Mutating a nanobody against the phosphocarrier protein HPr

The surface covered by this nanobody centred on a short, largely hydrophobic helix of the bacterial phosphocarrier protein HPr. A strand, a loop and the start of a second helix formed the edges of the site. Nothing was measured in a lab: all structures and outcomes were computed.

Target sequence: MSQKIRLNETADVKEFVQAASKCDFDVDISYNRVIIDAKSILGILSMDLTKVLTVTCHGEDHEFNRFLQKFAVA

Starting nanobody: QVQLVESGGGLVQAGGSLRLSCAASGYISHILVMGWYRQAPGKERELVAGINLRNGRTYYADSVKGRFTISRDNAKNTVYLQMNSLKPEDTAVYYCAALRKDGTYTTYWGQGTQVTVSS

The two are predicted to dock like this:
């Protein structure tokens, strides 16, 4: 599963990482060629959050997919 | 490959101040982010403050906003946590962390420094 998102505020980062960490599969967040563990808040802080980011799930979790719509961009 | 050495912890009365330091050494050229975590007894380790070393963007936990300031000495590969208006609830072991990228992403941790705030 792949979803494009934007994290507009620092509080969004904390909420996103908490939700991703509840998944029992790997979750990646990426921009261009940079791929980072979405469960690592320090990792996400290394990214340029002014960009649209891609979340890639290596499994399915319907609650997480629904949660991601909160930050979805097209 | 990266060593992080914290200093500056100790015992202080409520309302007081402390400044923590974290010096990075070793293979430091690709460190992207540094930050401070804390862990109180019986609680999970939480990120307190972070700084992106490329663009200077900072992050603070809500519980410390306005009281703590993270900063970097550009010349020394050192980050600081200025802790003001300390409260007993700030009592914890504080850990420096660094995220480095060289092919893969690796998080390095310091040994931790105790901060104790008495009422």
């Amino acid at each position: 599963m792949s979803q494009k998102i934007r994290l507009n505020e620092t509080a969004d980062v904390k909420e996103f990482v908490q939700a991703a960490s509840k998944c029992d599969f790997d979750v990646d967040i990426s921009y261009n060629r940079v791929i980072i563990d979405a469960k690592s808040i320090l990792g996400i802080l290394s990214m340029d959050l002014t960009k649209v980011l891609t979340v890639t799930c290596h499994g399915e979790d319907h609650e997480f997919n629904r949660f991601l719509q909160k930050f979805a961009v097209a | 490959q990266v060593q992080l050495v914290e200093s500056g912890g100790g015992l202080v009365q409520a309302g007081g101040s402390l400044r923590l330091s974290c010096a990075a050494s070793g293979y430091i050229s690709h460190i992207l982010v540094m930050g401070w975590y804390r862990q109180a007894p019986g609680k999970e380790r939480e990120l307190v403050a972070g700084i992106n070393l490329r663009n200077g963007r900072t992050y603070y936990a809500d519980s410390v906003k306005g009281r703590f300031t993270i900063s970097r000495d550009n010349a020394k590969n050192t980050v600081y946590l200025q802790m003001n208006s300390l409260k007993p609830e700030d009592t914890a072991v504080y850990y420096c962390a660094a995220l480095r990228k060289d092919g893969t992403y690796t998080t390095y941790w310091g040994q931790g420094t105790q901060v104790t705030v008495s009422s």

At the start, Ile41, Leu42, Leu45 and Ser46 of the target helix met the binder's three variable loops (CDR1, CDR2 and CDR3) and its framework residue Leu47. Residues are numbered sequentially along each chain, not by an antibody scheme, and all mutations were in the binder.

The first variant was Tyr105→Leu in CDR3, where the tyrosine rested on Ile36 of the target strand. Against the starting design, it likely tied on predicted binding and was not kept. Leucine still reached Ile36, suggesting that this contact did not need a ring. Elsewhere, binder Leu47 met target Leu42, binder Arg57 met target Leu45, and binder Asp62 formed a salt bridge with target Lys14, all without net benefit.

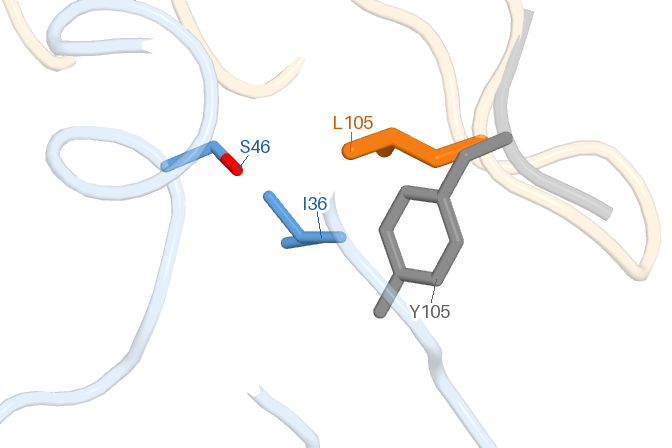
Tyr105→Leu near target Ile36 and Ser46, with the old binder laid onto the new pose, the old side chain gray, the new one orange and target residues blue. These views use one predicted model apiece and draw its polar contacts as dashes; some don't hold up in repeat predictions, and the text doesn't count them.

Gly35→Ser added a small polar side chain at a CDR1 position that only grazed target Leu42. This variant's modelled binding paralleled that of the best design so far, and glycine stayed. Serine made the same marginal contact, so it apparently fitted without contributing.

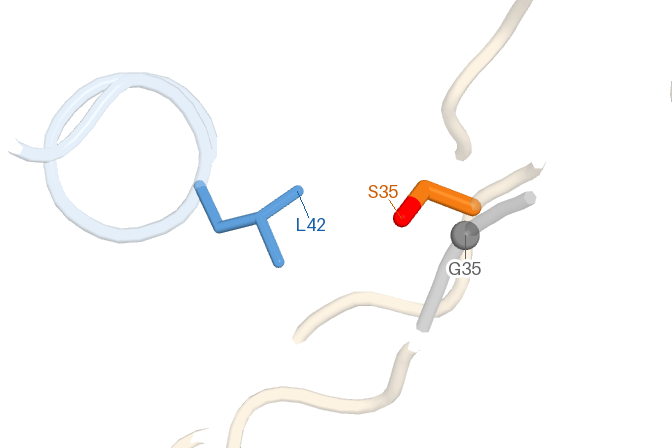
Gly35→Ser beside target Leu42.

Tyr105→Phe removed the hydroxyl from the ring lying against target Ile36. Predicted affinity was essentially unchanged, and tyrosine was retained. Phenylalanine kept the contact, as leucine had, which suggested that a sizeable nonpolar surface was enough here.

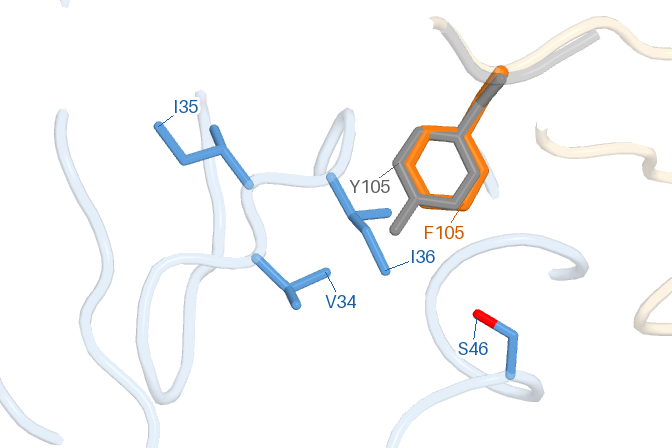
Tyr105→Phe with target Val34, Ile35, Ile36 and Ser46.

The next variant combined Val33→Asp in CDR1 with Asn52→Ile in CDR2. The valine had nestled against target Leu42, Leu45 and Ser46, while the asparagine had hydrogen-bonded to the backbone of the latter two. Against the best design so far, the pair likely lost on predicted binding and was dropped. The variant could not be placed reliably on the target. A charge beside leucines and the removal of a hydrogen-bonding amide were both plausible costs, but this comparison could not separate them.

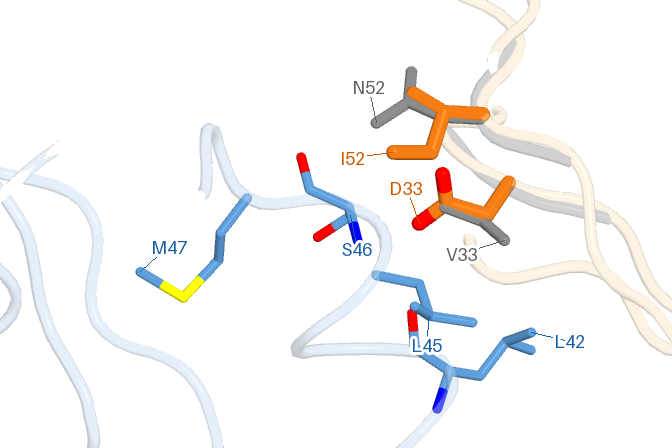
Val33→Asp and Asn52→Ile laid onto the earlier design's pose, with target Leu42, Leu45, Ser46 and Met47.

Ala98→Met lengthened a CDR3 side chain that brushed target Leu42. The variant's computed binding roughly matched that of the best design so far, so alanine remained. Its position on the target was uncertain, leaving no contacts to explain the tie.

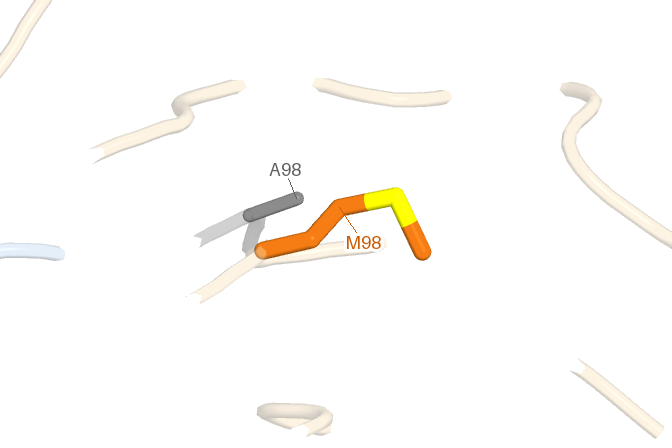
Ala98→Met, with no target residue close enough to be drawn.

Val33→Tyr put a large aromatic residue where valine met target Leu42, Leu45 and Ser46. Expected affinity was reduced, and the mutation was discarded. No dependable binding geometry emerged, but the ring may have been too bulky for a position so close to the helix.

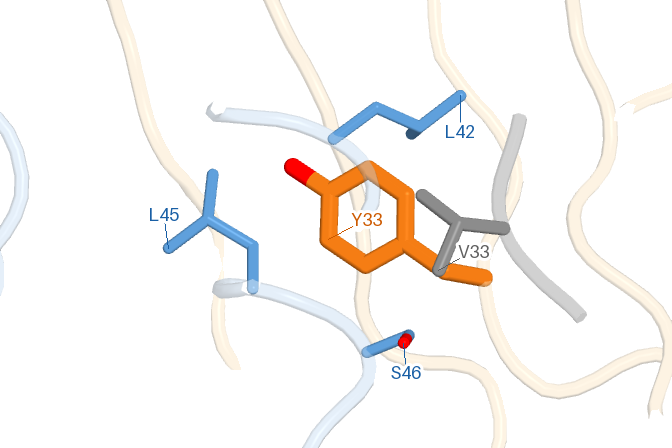
Val33→Tyr with target Leu42, Leu45 and Ser46.

Leu99→Ile moved the branch point of a CDR3 side chain that leaned on target Leu42. Against the best design so far, it was predicted to tie on binding and was not adopted. Isoleucine held the same contact, so either shape seemed acceptable. Binder Leu47 gained a contact with target Leu42, binder Tyr105 reached target Val34, and binder Asp62 formed a salt bridge with target Lys14, while binder Tyr59 lost touch with target Thr10.

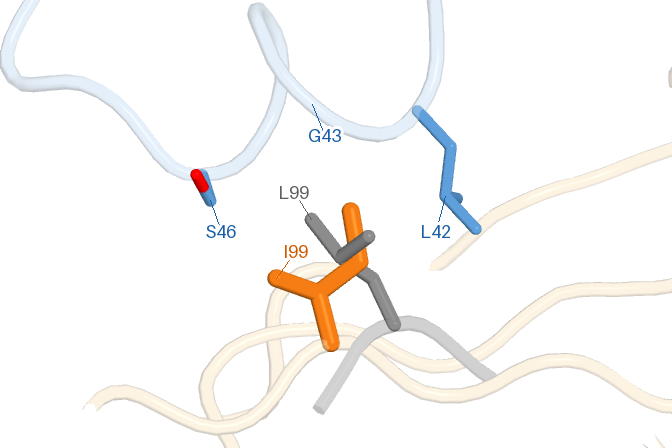
Leu99→Ile with target Leu42, Gly43 and Ser46.

Tyr59→Gly removed the CDR2 side chain that lay across target Thr10 and Leu45. In modelled binding, this variant underperformed the best design so far, and tyrosine stayed. The arrangement of the complex became uncertain. Glycine probably left a gap where the ring had spanned two target helices, and it may also have loosened the binder's backbone.

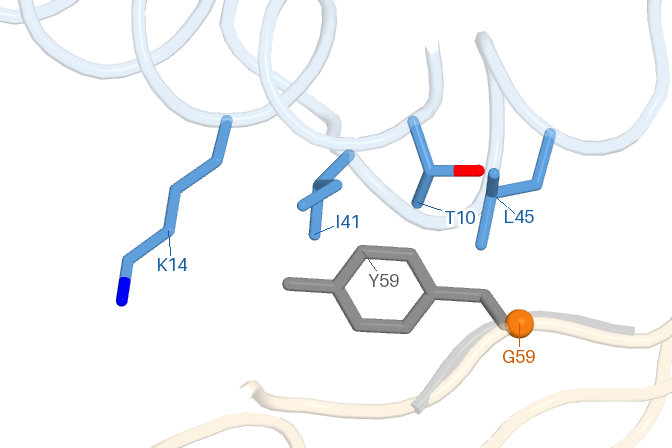
Tyr59→Gly laid onto the earlier design's pose, with target Thr10, Lys14, Ile41 and Leu45.

Leu32→Met exchanged the CDR1 leucine touching target Ser46 for a more flexible residue. Computed affinity stayed about the same, and the mutation was not carried forward. Similar size and hydrophobicity could account for that, although the variant's placement was too doubtful to show whether the contact survived.

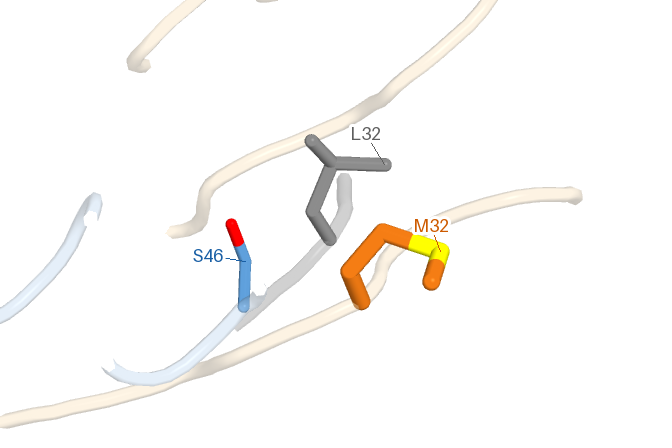
Leu32→Met with target Ser46.

Thr107→Glu put a longer, acidic side chain at a CDR3 position that just reached target Leu42. Against the best design so far, it likely won on predicted binding, and it was carried forward. Glutamate lightly touched both Ser40 and Leu42 of the target, and binder Thr58 gained a backbone hydrogen bond to target Thr10. Ser40 sat just before the amino-terminal end of the target helix, a setting that often favors negative charge, so a carboxylate may have suited it.

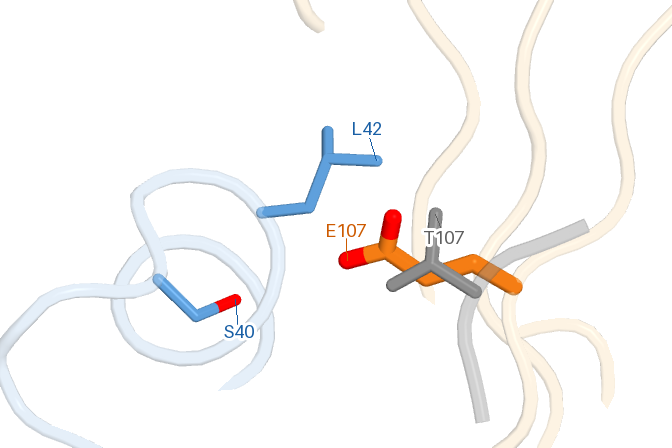
Thr107→Glu with target Ser40 and Leu42.

In the Glu107 design, Val33→Phe replaced a valine that sat against target Leu45 and Ser46. This variant's expected binding fell far short of the best design so far, and valine was kept. No trustworthy placement was found. Since rings with and without a hydroxyl had both fared poorly, size was the likeliest problem.

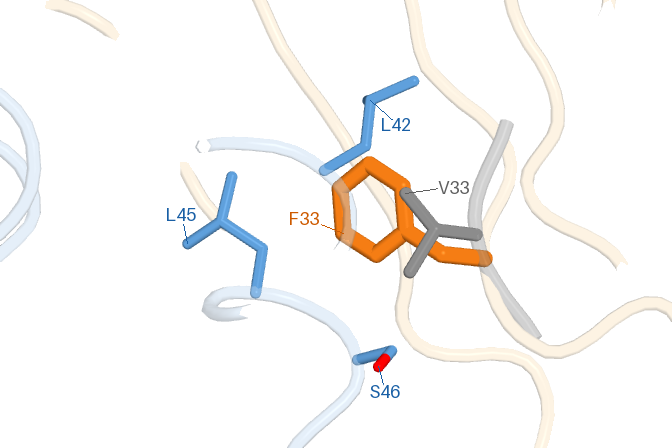
Val33→Phe with target Leu42, Leu45 and Ser46.

Arg57→Ile shortened and neutralized a CDR2 side chain that lay on target Leu49. Modelled affinity hardly changed, and the mutation was not taken up. Isoleucine made no consistent target contact, and the bond from binder Thr58 to target Thr10 disappeared. Neither that bond nor the arginine's contact therefore seemed to contribute much.

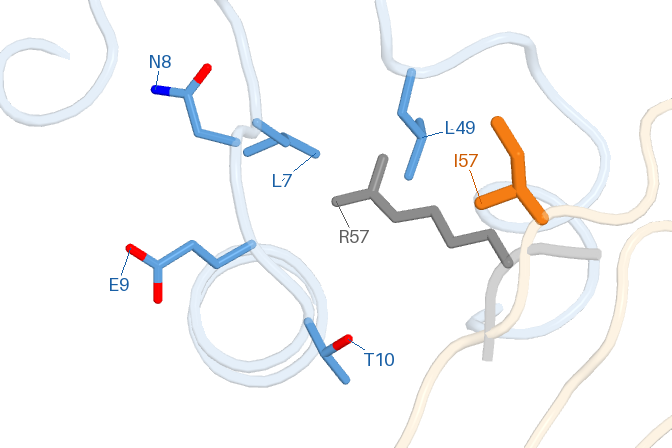
Arg57→Ile with target Leu7, Asn8, Glu9, Thr10 and Leu49.

Ala97→Met enlarged a residue at the base of CDR3 that had only glancing contact with target Leu42. Against the best design so far, it was predicted to lose on binding and was set aside. No reliable contacts were available to explain this, though methionine may have crowded the base of the loop.

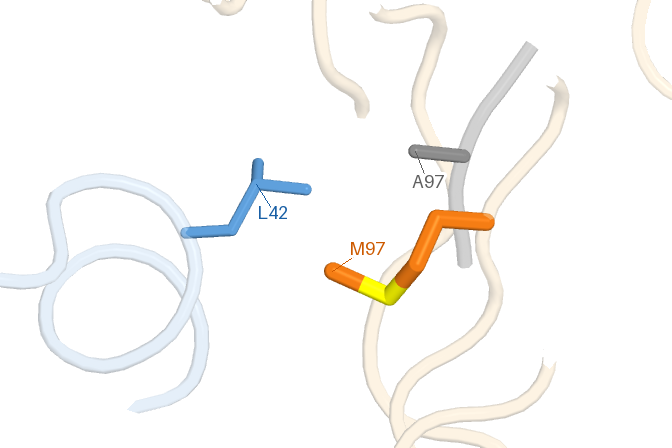
Ala97→Met with target Leu42.

Glu107→Asp kept the charge but took one methylene from the side chain that skimmed target Ser40 and Leu42. The variant's computed binding trailed that of the best design so far, so glutamate remained. Its bound position was unclear. With threonine and aspartate both behind glutamate, charge alone seemed insufficient, and reach probably mattered.

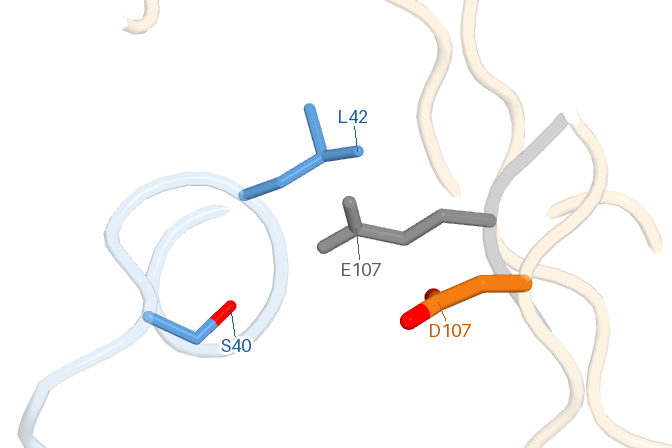
Glu107→Asp with target Ser40 and Leu42.

Asn55→Leu made a polar CDR2 position hydrophobic, replacing an asparagine that had no lasting contact with the target. Predicted affinity improved, and the mutation was kept alongside Glu107. Leucine settled against Asp48 in the target loop, while the bond between binder Thr58 and target Thr10 was lost. Leucine could not pair with the aspartate's charge, so the gain probably came from covering nearby carbon atoms and widening the interface.

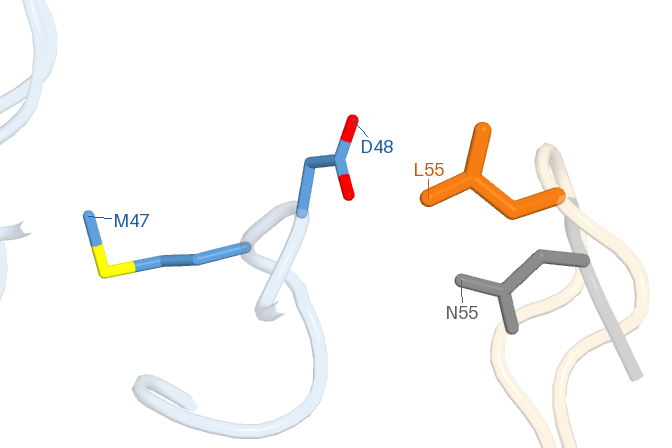
Asn55→Leu with target Met47 and Asp48.

Asn52→Thr replaced the CDR2 amide that hydrogen-bonded to the backbone of target Leu45 and Ser46. Against the best design so far, it likely lost by a wide margin on modelled binding and was dropped. The variant had no well-defined place on the target. Threonine, though polar, was shorter and branched near the backbone, and it probably could not reproduce the amide's bonding geometry.

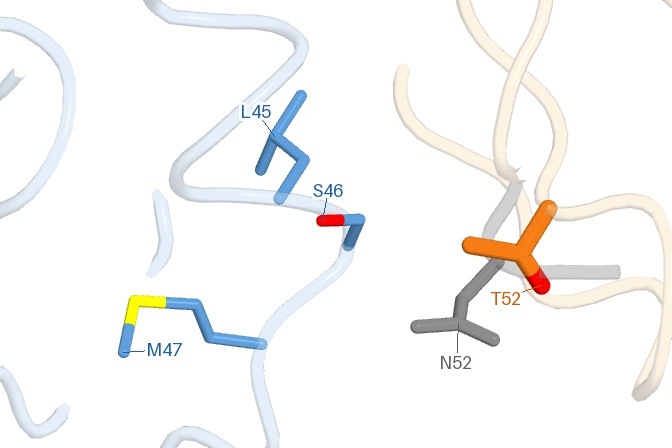
Asn52→Thr with target Leu45, Ser46 and Met47.

His30→Gly in CDR1 came together with Arg57→Ser in CDR2. The histidine had no persistent target contact, and the arginine by then only grazed target Asp48, Leu49 and Thr50. This variant's predicted binding far outperformed that of the best design so far, and both mutations were kept. Neither new residue touched the target consistently, although binder Leu47 gained a contact with target Leu42. The contacts did not readily explain so large a gain. Smaller residues may have let the loops settle differently, but neither mutation was tested alone, and removing the arginine in favor of isoleucine had earlier given only a tie.

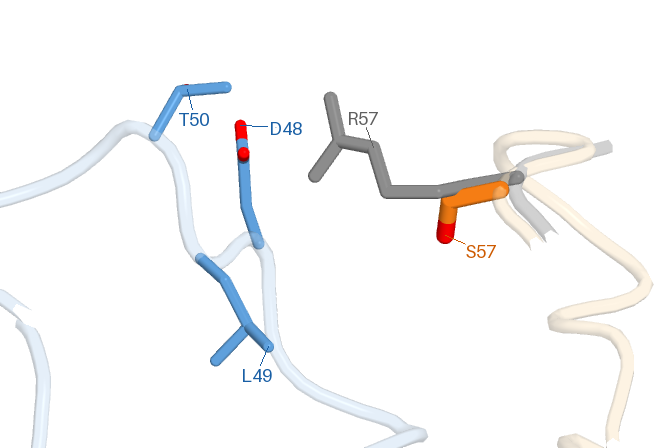
Arg57→Ser with target Asp48, Leu49 and Thr50.

That variant was the best overall, carrying His30→Gly, Asn55→Leu, Arg57→Ser and Thr107→Glu. Its predicted binding was far better than that of the starting nanobody, and its interface was modelled with confidence.

Final nanobody: QVQLVESGGGLVQAGGSLRLSCAASGYISGILVMGWYRQAPGKERELVAGINLRLGSTYYADSVKGRFTISRDNAKNTVYLQMNSLKPEDTAVYYCAALRKDGTYTEYWGQGTQVTVSS

In this complex, binder Glu107 hydrogen-bonded to target Ser40 and lay against target Leu42, which also met the binder's framework residue Tyr37. The starting hydrogen bond from binder Arg54 to the backbone of target Ser46 was no longer seen.

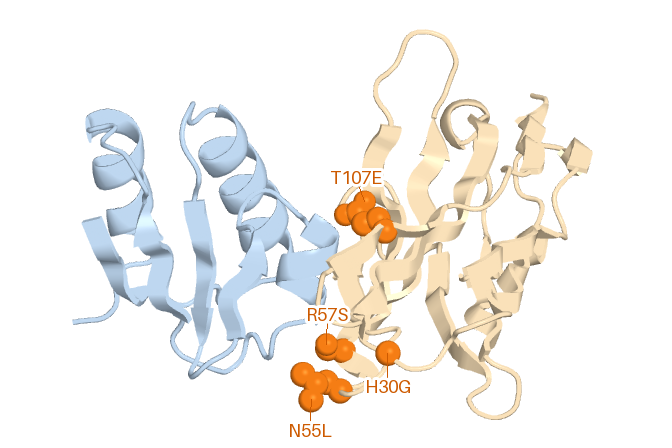
The whole final complex, with the target pale blue, the binder pale orange and side chains that differ from the start shown as orange spheres.

Overall, the predictions favored a binder that covered the target helix with hydrophobic side chains and placed a polar group at each end. Binder Tyr37, Leu47 and Leu99 gathered around target Leu42, a compact Val33 fitted against target Leu45 and Ser46, and the large ring of binder Tyr59 covered target Thr10, Ile41 and Leu45. At one end, the amide of binder Asn52 bonded to the target backbone, and at the other the long acidic side chain of binder Glu107 reached target Ser40. At the edges, leucine was preferred to asparagine at binder position 55, and glycine at 30 with serine at 57 was favored as a pair. Binder position 105 accepted tyrosine, phenylalanine or leucine, position 99 leucine or isoleucine, and position 32 leucine or methionine. The predictions argued against giving the binder aromatic bulk at 33 or methionine at 97, stripping the side chain from 59, replacing the amide at 52, or shortening the acid at 107.